The target was a TPM domain-containing protein from Pseudomonadota.

Target sequence: MTVLRVLKHLLLPGWWGRRCFPAASLARIEAAIADSEARHGGELRFVVETALPLAYLRQGAAGSHERAVDLFAQLRVWDTEANTGILIYVLLADRRVEIVADRGIHAKVGEAAWQRLCRQMSDDFRQGNYESGALAALAEVTRLLETHVPPPADNPNELPDRPLLLD

Starting minibinder, 70 residues: SEEIERLREEAEERMEEANKTGIIVVGVQWEFDGPMTLFIYFPDDNDLYRFDYDEDNNLLSVVKISGFLQ

Predicted complex (target, then binder):
Amino acid sequence: MTVLRVLKHLLLPGWWGRRCFPAASLARIEAAIADSEARHGGELRFVVETALPLAYLRQGAAGSHERAVDLFAQLRVWDTEANTGILIYVLLADRRVEIVADRGIHAKVGEAAWQRLCRQMSDDFRQGNYESGALAALAEVTRLLETHVPPPADNPNELPDRPLLLD
Amino acid sequence: SEEIERLREEAEERMEEANKTGIIVVGVQWEFDGPMTLFIYFPDDNDLYRFDYDEDNNLLSVVKISGFLQ
């Protein structure tokens, strides 16, 4: 199990991420993030990583979550005035999604909303429909945020909209 | 089971207190075919609570991890 997981991360080629999320797909996701942020006070980042860096892989099952929390910090997703940052992190080698949210978001949407989001993304991602899954997730997050985190009168974009592909 | 409920209640109580003045990071993780795992992380204390669910969304376990990040 652990050895097999390590081998998957070492052997999965870096270009696999570019196959799953081509530049055109990342551009459409970027546009969807920009459109979303015009409708609410939340700030969204989307990150795809093909395989975990070795340091995180050595931490066993918790490593992908630690990676997502570190990325949340490194990308300054918490650095919003209203505590409304959300990171969506896709780890392809483990076929895993992490969503990391600031306290302002979780307090308003709750566990059931996260479970619905997980199910919606799982159907598409399981079939290899990565762009569709990402866009569907952004649509659902937008719907939740429009309800609970209305845009301020001056709604500056506090975080970059461009997705990151880490291969 | 009684330990699961104790940890769940402990996490909820800490979350409510931290929601006033603290910092909380909530994470949701799942494999594409798998059930959800919920994480509630308290950066000020470096404590993490992990909630694992089954495929029917029933809570299976709660684990507290102290010293989560190095």

Every structure and binding outcome here was predicted by computer, and none was measured.

The first variant carried Asp33Trp, in a loop of the binder. The aspartate had rested against the target's Arg126 and formed a salt bridge with it. This variant was expected to be a weaker binder than the starting design, which remained the current lead. No reliable bound arrangement emerged, so the tryptophan's contacts were unknown, but giving up a charge pair for a bulky neutral ring was a plausible cause.

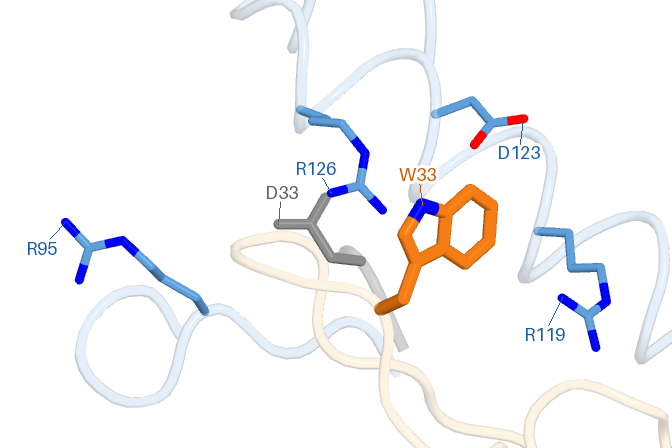
Asp33Trp is shown with the old side chain in gray, the new one in orange, and target residues including Arg95 and Arg126 in blue. These views use one predicted model apiece and draw its polar contacts as dashes; the text follows the consensus of the predictions, so the two can differ.

Next came Trp30Asp, on the binder's first strand. The tryptophan had paired its backbone with the target's Val97, hydrogen-bonded to Ser122, and lain against Val97, Ile99, Cys118 and Met121. A weaker binder was expected, and the replacement was dropped. The variant could not be placed on the target with confidence. A short, negatively charged side chain was probably a poor match for this largely nonpolar patch.

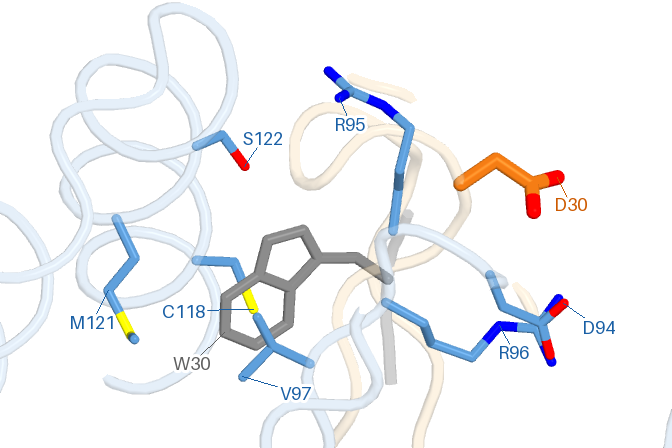
Trp30Asp is laid onto the earlier design's pose, near the target's Val97, Cys118, Met121 and Ser122.

On the binder's second strand, Phe39Tyr added a hydroxyl to a ring that touched the target's His65. The variant was expected to bind about as well as the current lead, so phenylalanine stayed. Tyrosine met the same histidine, suggesting that the ring made the contact and the hydroxyl added little.

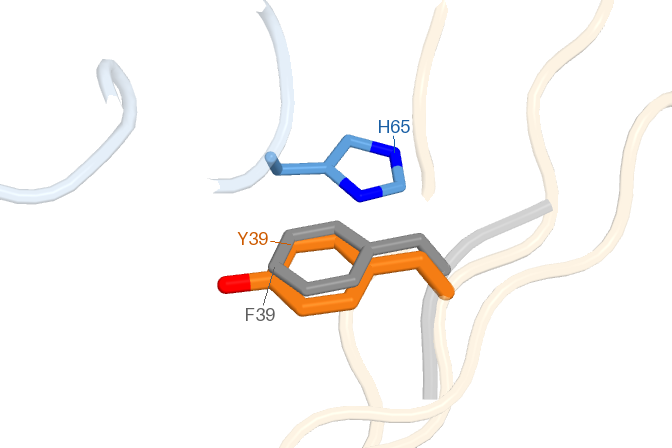
Phe39Tyr is shown beside the target's His65.

Glu31Gln removed a charge from the binder's first strand, where the glutamate had made a salt bridge with the target's Arg96. Predicted binding hardly moved, and the current lead was kept. The glutamine instead hydrogen-bonded to the backbone of the target's Asp94. Either that bond made up for the salt bridge, or the bridge had contributed little.

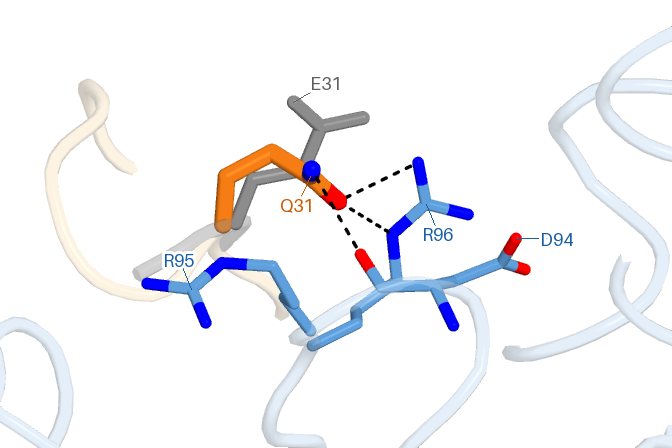
Glu31Gln is shown with the target's Asp94, Arg95 and Arg96.

Trp30Lys put a long, positively charged side chain in place of the binder ring that lay against the target's Val97, Ile99, Cys118 and Met121. This variant was expected to be a far stronger binder, and it became the current lead. Lysine kept the backbone pairing with Val97 and the hydrogen bond to Ser122, while its side chain ran along the target's Cys118, Arg119 and Ser122.

Nearby contacts shifted too. The binder's Val28 reached the target's Gln115, and its Gln29 bonded to the backbone of the target's Ala61. Meanwhile the binder's Phe32 lost the target's Val97 and Tyr130, and its Met36 lost the target's Trp114. A slender, flexible chain may have let the strand settle better than tryptophan allowed. Unlike aspartate, lysine could also offer a stretch of hydrocarbon while holding its charge far from the backbone.

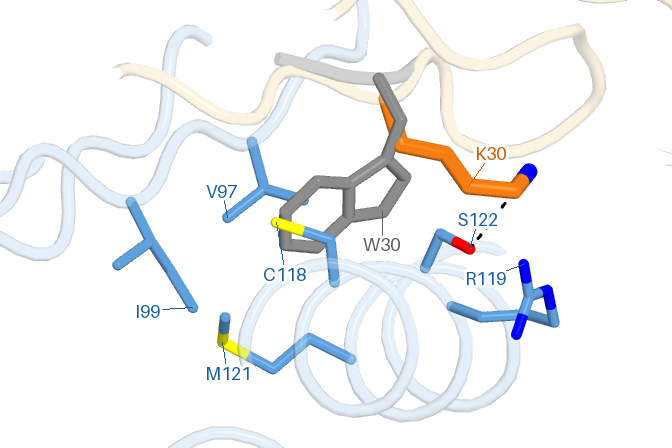
Trp30Lys is shown among the target's Val97, Ile99, Cys118, Arg119, Met121 and Ser122.

The next variant combined Asn19Tyr, in the binder's helix, with Gly27Met, on its first strand. The asparagine had made no lasting contact, and the glycine had only grazed the target's His65, Glu98, Ile99 and Val100. The pair was expected to give a far weaker binder, and neither was kept. No trustworthy complex was predicted. Methionine may have crowded the paired strands where glycine left room, although its effect could not be separated from the tyrosine's.

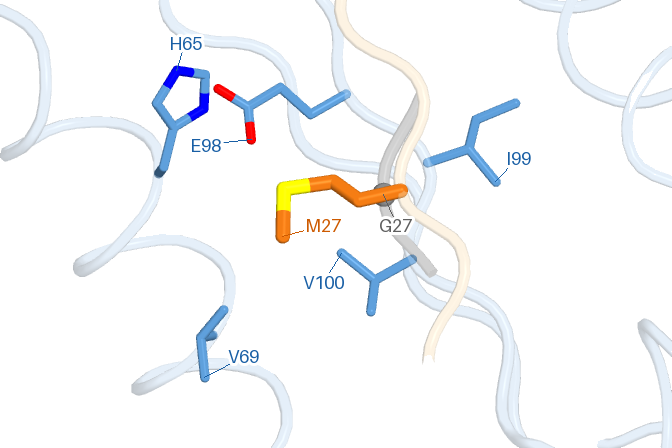
Gly27Met is shown with the target's His65, Val69, Glu98, Ile99 and Val100.

Gln29Glu turned an amide on the binder's first strand into an acid. The glutamine had touched the target's Ala61, Arg96 and Glu98, with hydrogen bonds to Ser64, Glu98 and the backbone of Ala61. The expectation was a far weaker binder, so glutamine stayed. How the variant would sit on the target was uncertain. Glutamate probably suffered from being unable to donate hydrogen bonds from its side chain, and from bringing a negative charge up to Glu98.

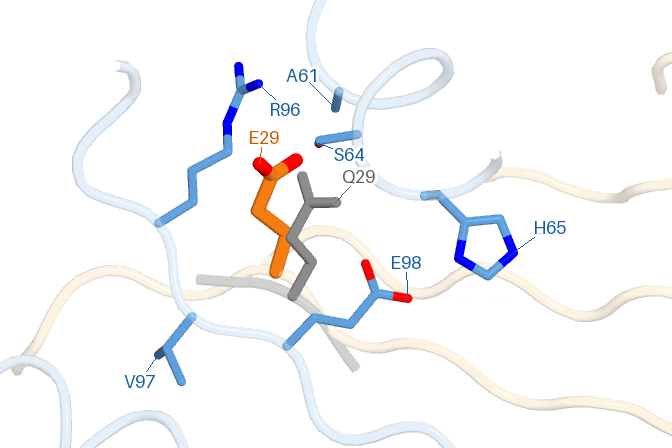
Gln29Glu is laid onto the earlier design's pose, near the target's Ala61, Ser64, Arg96 and Glu98.

One position back along the binder, Val28Asp replaced a valine that paired its backbone with the target's Ile99 and nestled against Trp114, Gln115 and Cys118. This variant was expected to be a much weaker binder and was set aside. It gave no dependable bound structure. The likely cost was stripping water from a carboxylate to press it against a mostly nonpolar surface, and aspartate's low preference for strands may have added to that.

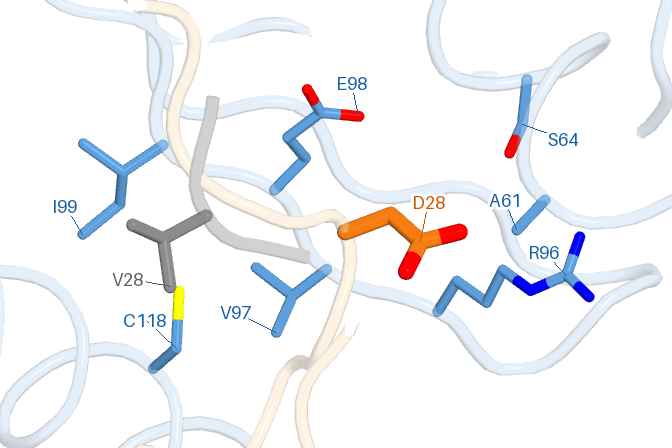
Val28Asp is laid onto the earlier design's pose, with target residues including Val97, Glu98, Ile99 and Cys118.

Phe32Leu lay in the loop just beyond that binder strand. The phenylalanine had made a backbone hydrogen bond with the target's Arg95 and sat among Arg95, Arg96, Ser122, Phe125 and Arg126. With leucine, the design was expected to be a far weaker binder, and the current lead stood.

Leucine kept most of those contacts and added backbone hydrogen bonds to Ser122 and Arg126, but it lost Arg96. The binder's Gln29 also let go of the target's Ala61, while its Lys30 left the target's Arg119 and came near the like charge of Arg126. The site seemed to favor a broad aromatic ring, perhaps because it helped hold the neighboring strand in position.

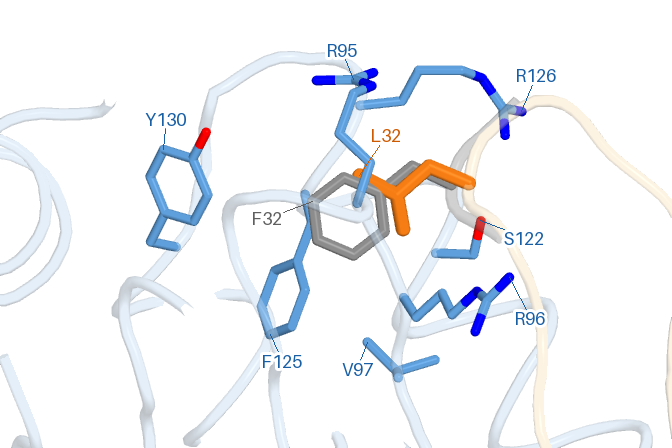
Phe32Leu is shown with target residues including Arg95, Arg96, Ser122, Phe125 and Arg126.

At the other end of the binder's first strand, Val25Leu lengthened a side chain that had touched the target's Phe72. A stronger binder was expected, and this variant became the current lead. Leucine retained Phe72 and also reached the target's Trp78, Val100 and Asp102. The extra length apparently filled a largely hydrophobic hollow that valine had left partly empty.

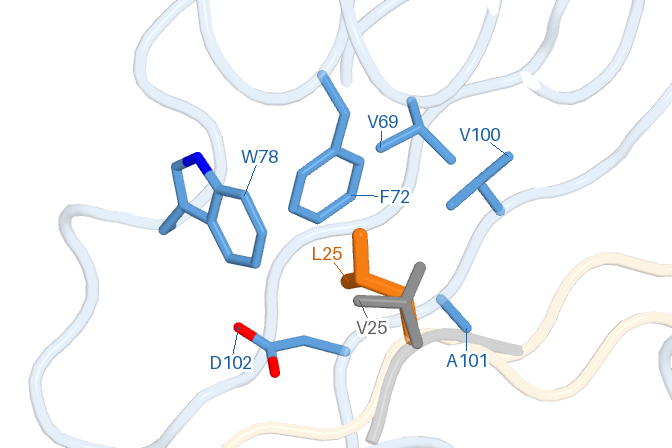
Val25Leu is shown with target residues including Phe72, Trp78, Val100 and Asp102.

Leu25His and Gly27Leu were then made together on the same strand. The binder's Leu25 had contacted the target's Phe72, Trp78, Val100 and Asp102, while its glycine had brushed the target's His65, Glu98, Ile99 and Val100. The variant was expected to be a far weaker binder, and both replacements were discarded.

Histidine held on only to Phe72, and the new leucine pressed against His65, Glu98 and Val100. The binder's Phe32 regained the target's Val97, but its Gln29, Glu31 and Phe39 lost contacts with the target's Ala61, Arg96 and Ala62, respectively. A polar ring in the hollow, added bulk at position 27, or both could have been responsible.

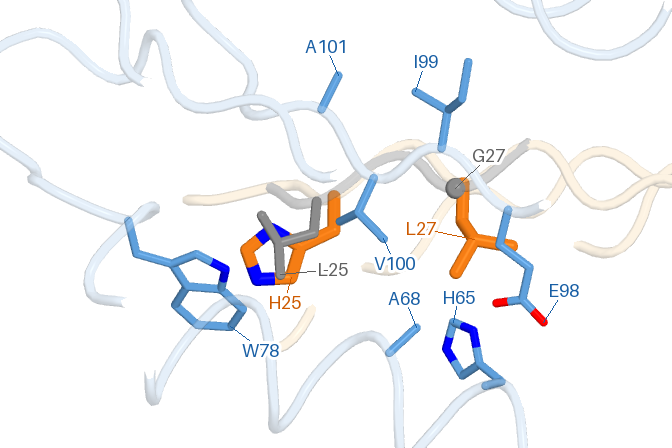
Leu25His and Gly27Leu are shown with target residues including His65, Trp78, Glu98 and Val100.

Near the binder's C terminus, Phe68Tyr altered a loop residue that leaned on the target's His65 and Glu66. Neither a stronger nor a weaker binder was expected, and phenylalanine was retained. Tyrosine kept those contacts and added hydrogen bonds to the target's backbone at Ala62 and Glu66, while the binder's Gln29 traded its bond to the target's Ala61 for one to Arg96. The new bonds may have done little more than replace bonds to water.

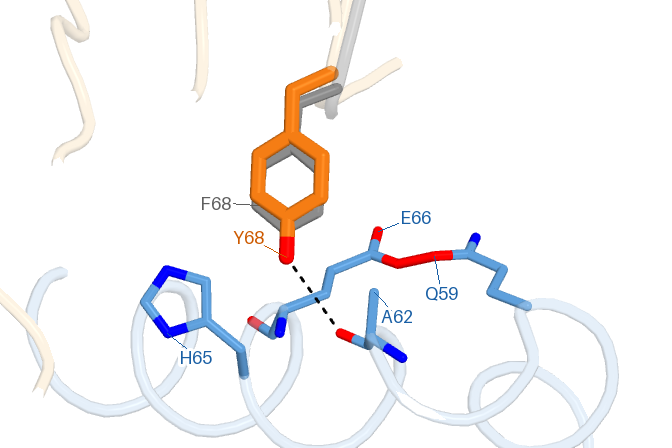
Phe68Tyr is shown with the target's Gln59, Ala62, His65 and Glu66.

Ile23Arg fell in the loop leading into the binder's first strand, where isoleucine had made no consistent contact with the target. The variant was expected to be a stronger binder and took over as the current lead. Arginine lay against the target's Trp78, and farther away the binder's Phe68 gained contact and a backbone hydrogen bond with the target's Gln59. The benefit plausibly came from arginine's reach and the attraction between a positive group and an aromatic ring.

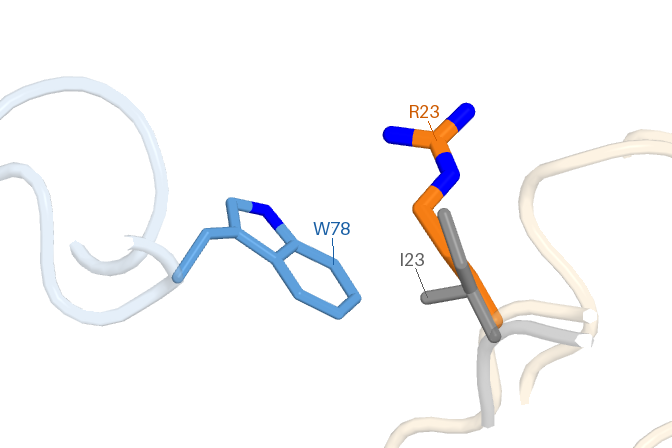
Ile23Arg is shown beside the target's Trp78.

Another variant joined Ile24Tyr, in that same binder loop, with Glu31Asp on the first strand. The isoleucine had touched the target's Arg103 and paired with its backbone, and the glutamate had lain against the target's Arg96 in a salt bridge. Together they were expected to make a stronger binder, so both entered the current lead.

Tyrosine lost the backbone pairing but contacted both Arg103 and the target's His106, while the shorter aspartate preserved the salt bridge. The binder's Asn19 lost a backbone hydrogen bond to Arg103. Its Arg23, Leu25 and Gln29 picked up contacts with the target's Arg103, Asp102 and Arg96, respectively. The ring's wider coverage may have helped, but neither replacement was tested alone.

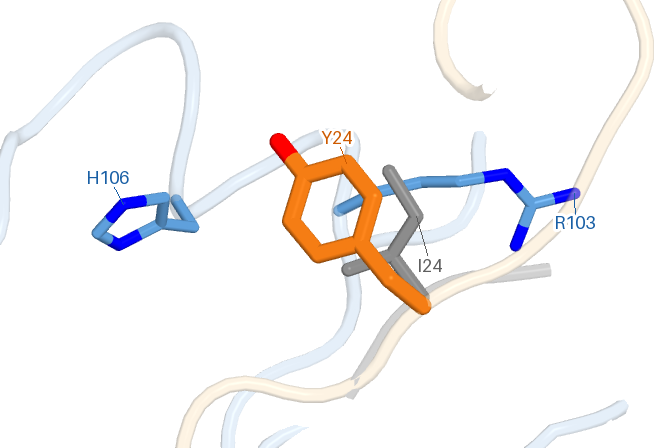
Ile24Tyr is shown with the target's Arg103 and His106.

Phe39Tyr was then tried in this newer background, where the binder's phenylalanine touched the target's Ala62 as well as His65. Expected binding was essentially unchanged, and the replacement was not adopted. Tyrosine kept the same neighbors, although the binder's Gln29 lost its bond to the backbone of the target's Ala61. Once again the hydroxyl seemed to offer nothing useful.

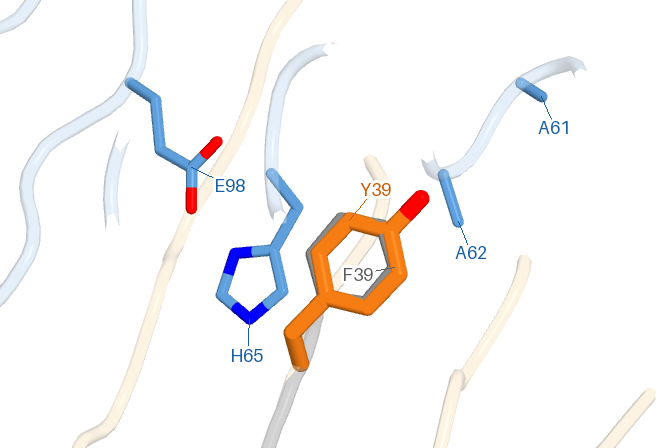
Phe39Tyr is shown with the target's Ala61, Ala62, His65 and Glu98.

Leu38Val shortened a side chain on the binder's second strand that had only skimmed the target's Glu111. The variant was expected to be a comparable binder, leaving the current lead in place. Valine made fuller contact with Glu111, but a small nonpolar group probably had little to gain beside a charged residue.

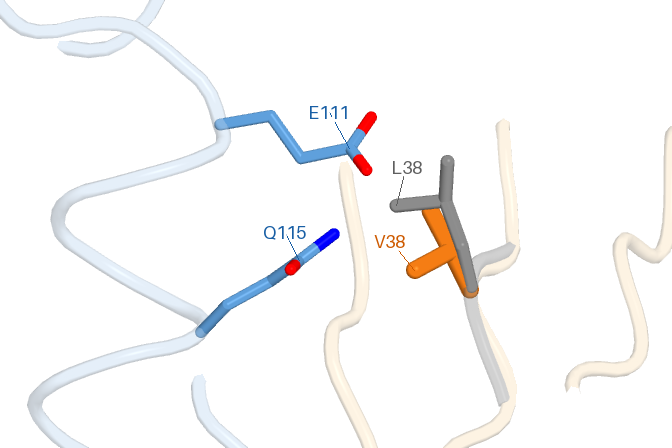
Leu38Val is shown with the target's Glu111 and Gln115.

Gln29Arg brought a positive charge to the binder's first strand, where glutamine had hydrogen-bonded to the target's Ser64, Arg96 and Glu98 and the backbone of Ala61. It was expected to bind about as strongly as the current lead and was not carried forward.

Arginine kept the bonds to Ala61 and Ser64. It still touched Arg96 and Glu98 but no longer hydrogen-bonded to them, and its charge sat close to that of Arg96. The binder's Asp31 came to rest against that target arginine, while its Phe39 lost the target's Ala62. Unlike glutamate, arginine could still donate hydrogen bonds, which may explain why it was tolerated, though repulsion perhaps cancelled any gain.

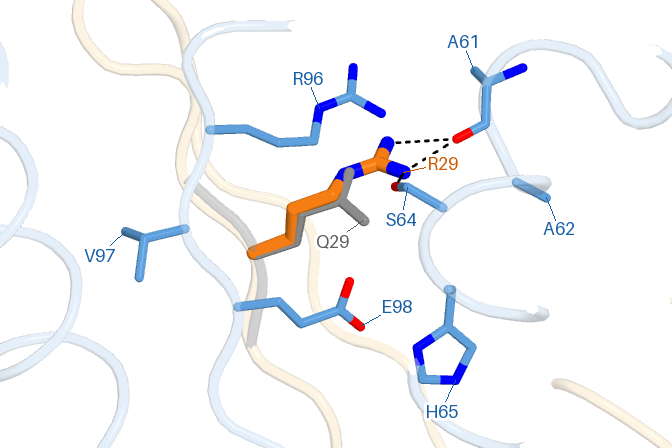
Gln29Arg is shown with target residues including Ala61, Ser64, Arg96 and Glu98.

The best design overall carried Ile23Arg, Ile24Tyr, Val25Leu, Trp30Lys and Glu31Asp. It was expected to be a far stronger binder than the starting design, and its interface was predicted with confidence.

Final sequence: SEEIERLREEAEERMEEANKTGRYLVGVQKDFDGPMTLFIYFPDDNDLYRFDYDEDNNLLSVVKISGFLQ

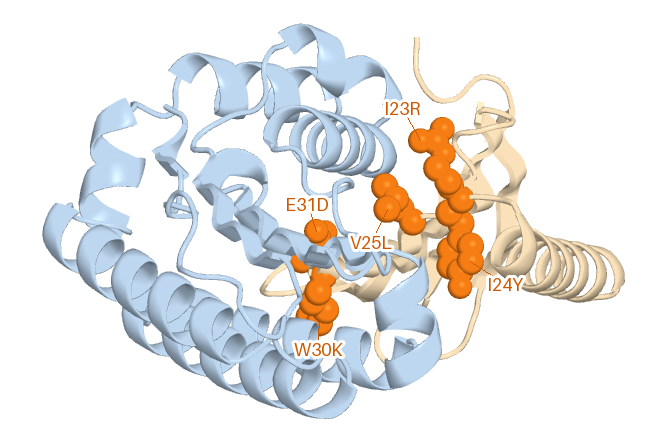
The whole final complex is shown with the target in pale blue, the binder in pale orange, and the side chains that differ from the start as orange spheres.

Taken together, the predictions favored a binder strand laid along the target's own, with the backbones of binder residues 26, 28, 30 and 32 paired to the target's Ala101, Ile99, Val97 and Arg95. Along that stretch of the binder they favored leucine at 25 for the hollow by the target's Phe72 and Trp78, nonpolar valine at 28, a hydrogen-bond donor at 29, slender lysine at 30 and an aromatic ring at 32. At its ends they preferred arginine at 23 against the target's Trp78, and aspartate at 33 facing the target's Arg95 and Arg126. Tyrosine at 24 and aspartate at 31 were supported only as a pair, and conservative replacements made singly at 31, 38, 39 and 68 mattered little.

The predictions argued against acidic side chains at binder positions 28, 29 and 30, against trimming Phe32 to leucine, and against tryptophan at 33. They also favored leaving Gly27 small and position 25 nonpolar, although the replacements behind that advice were only ever tried in combination.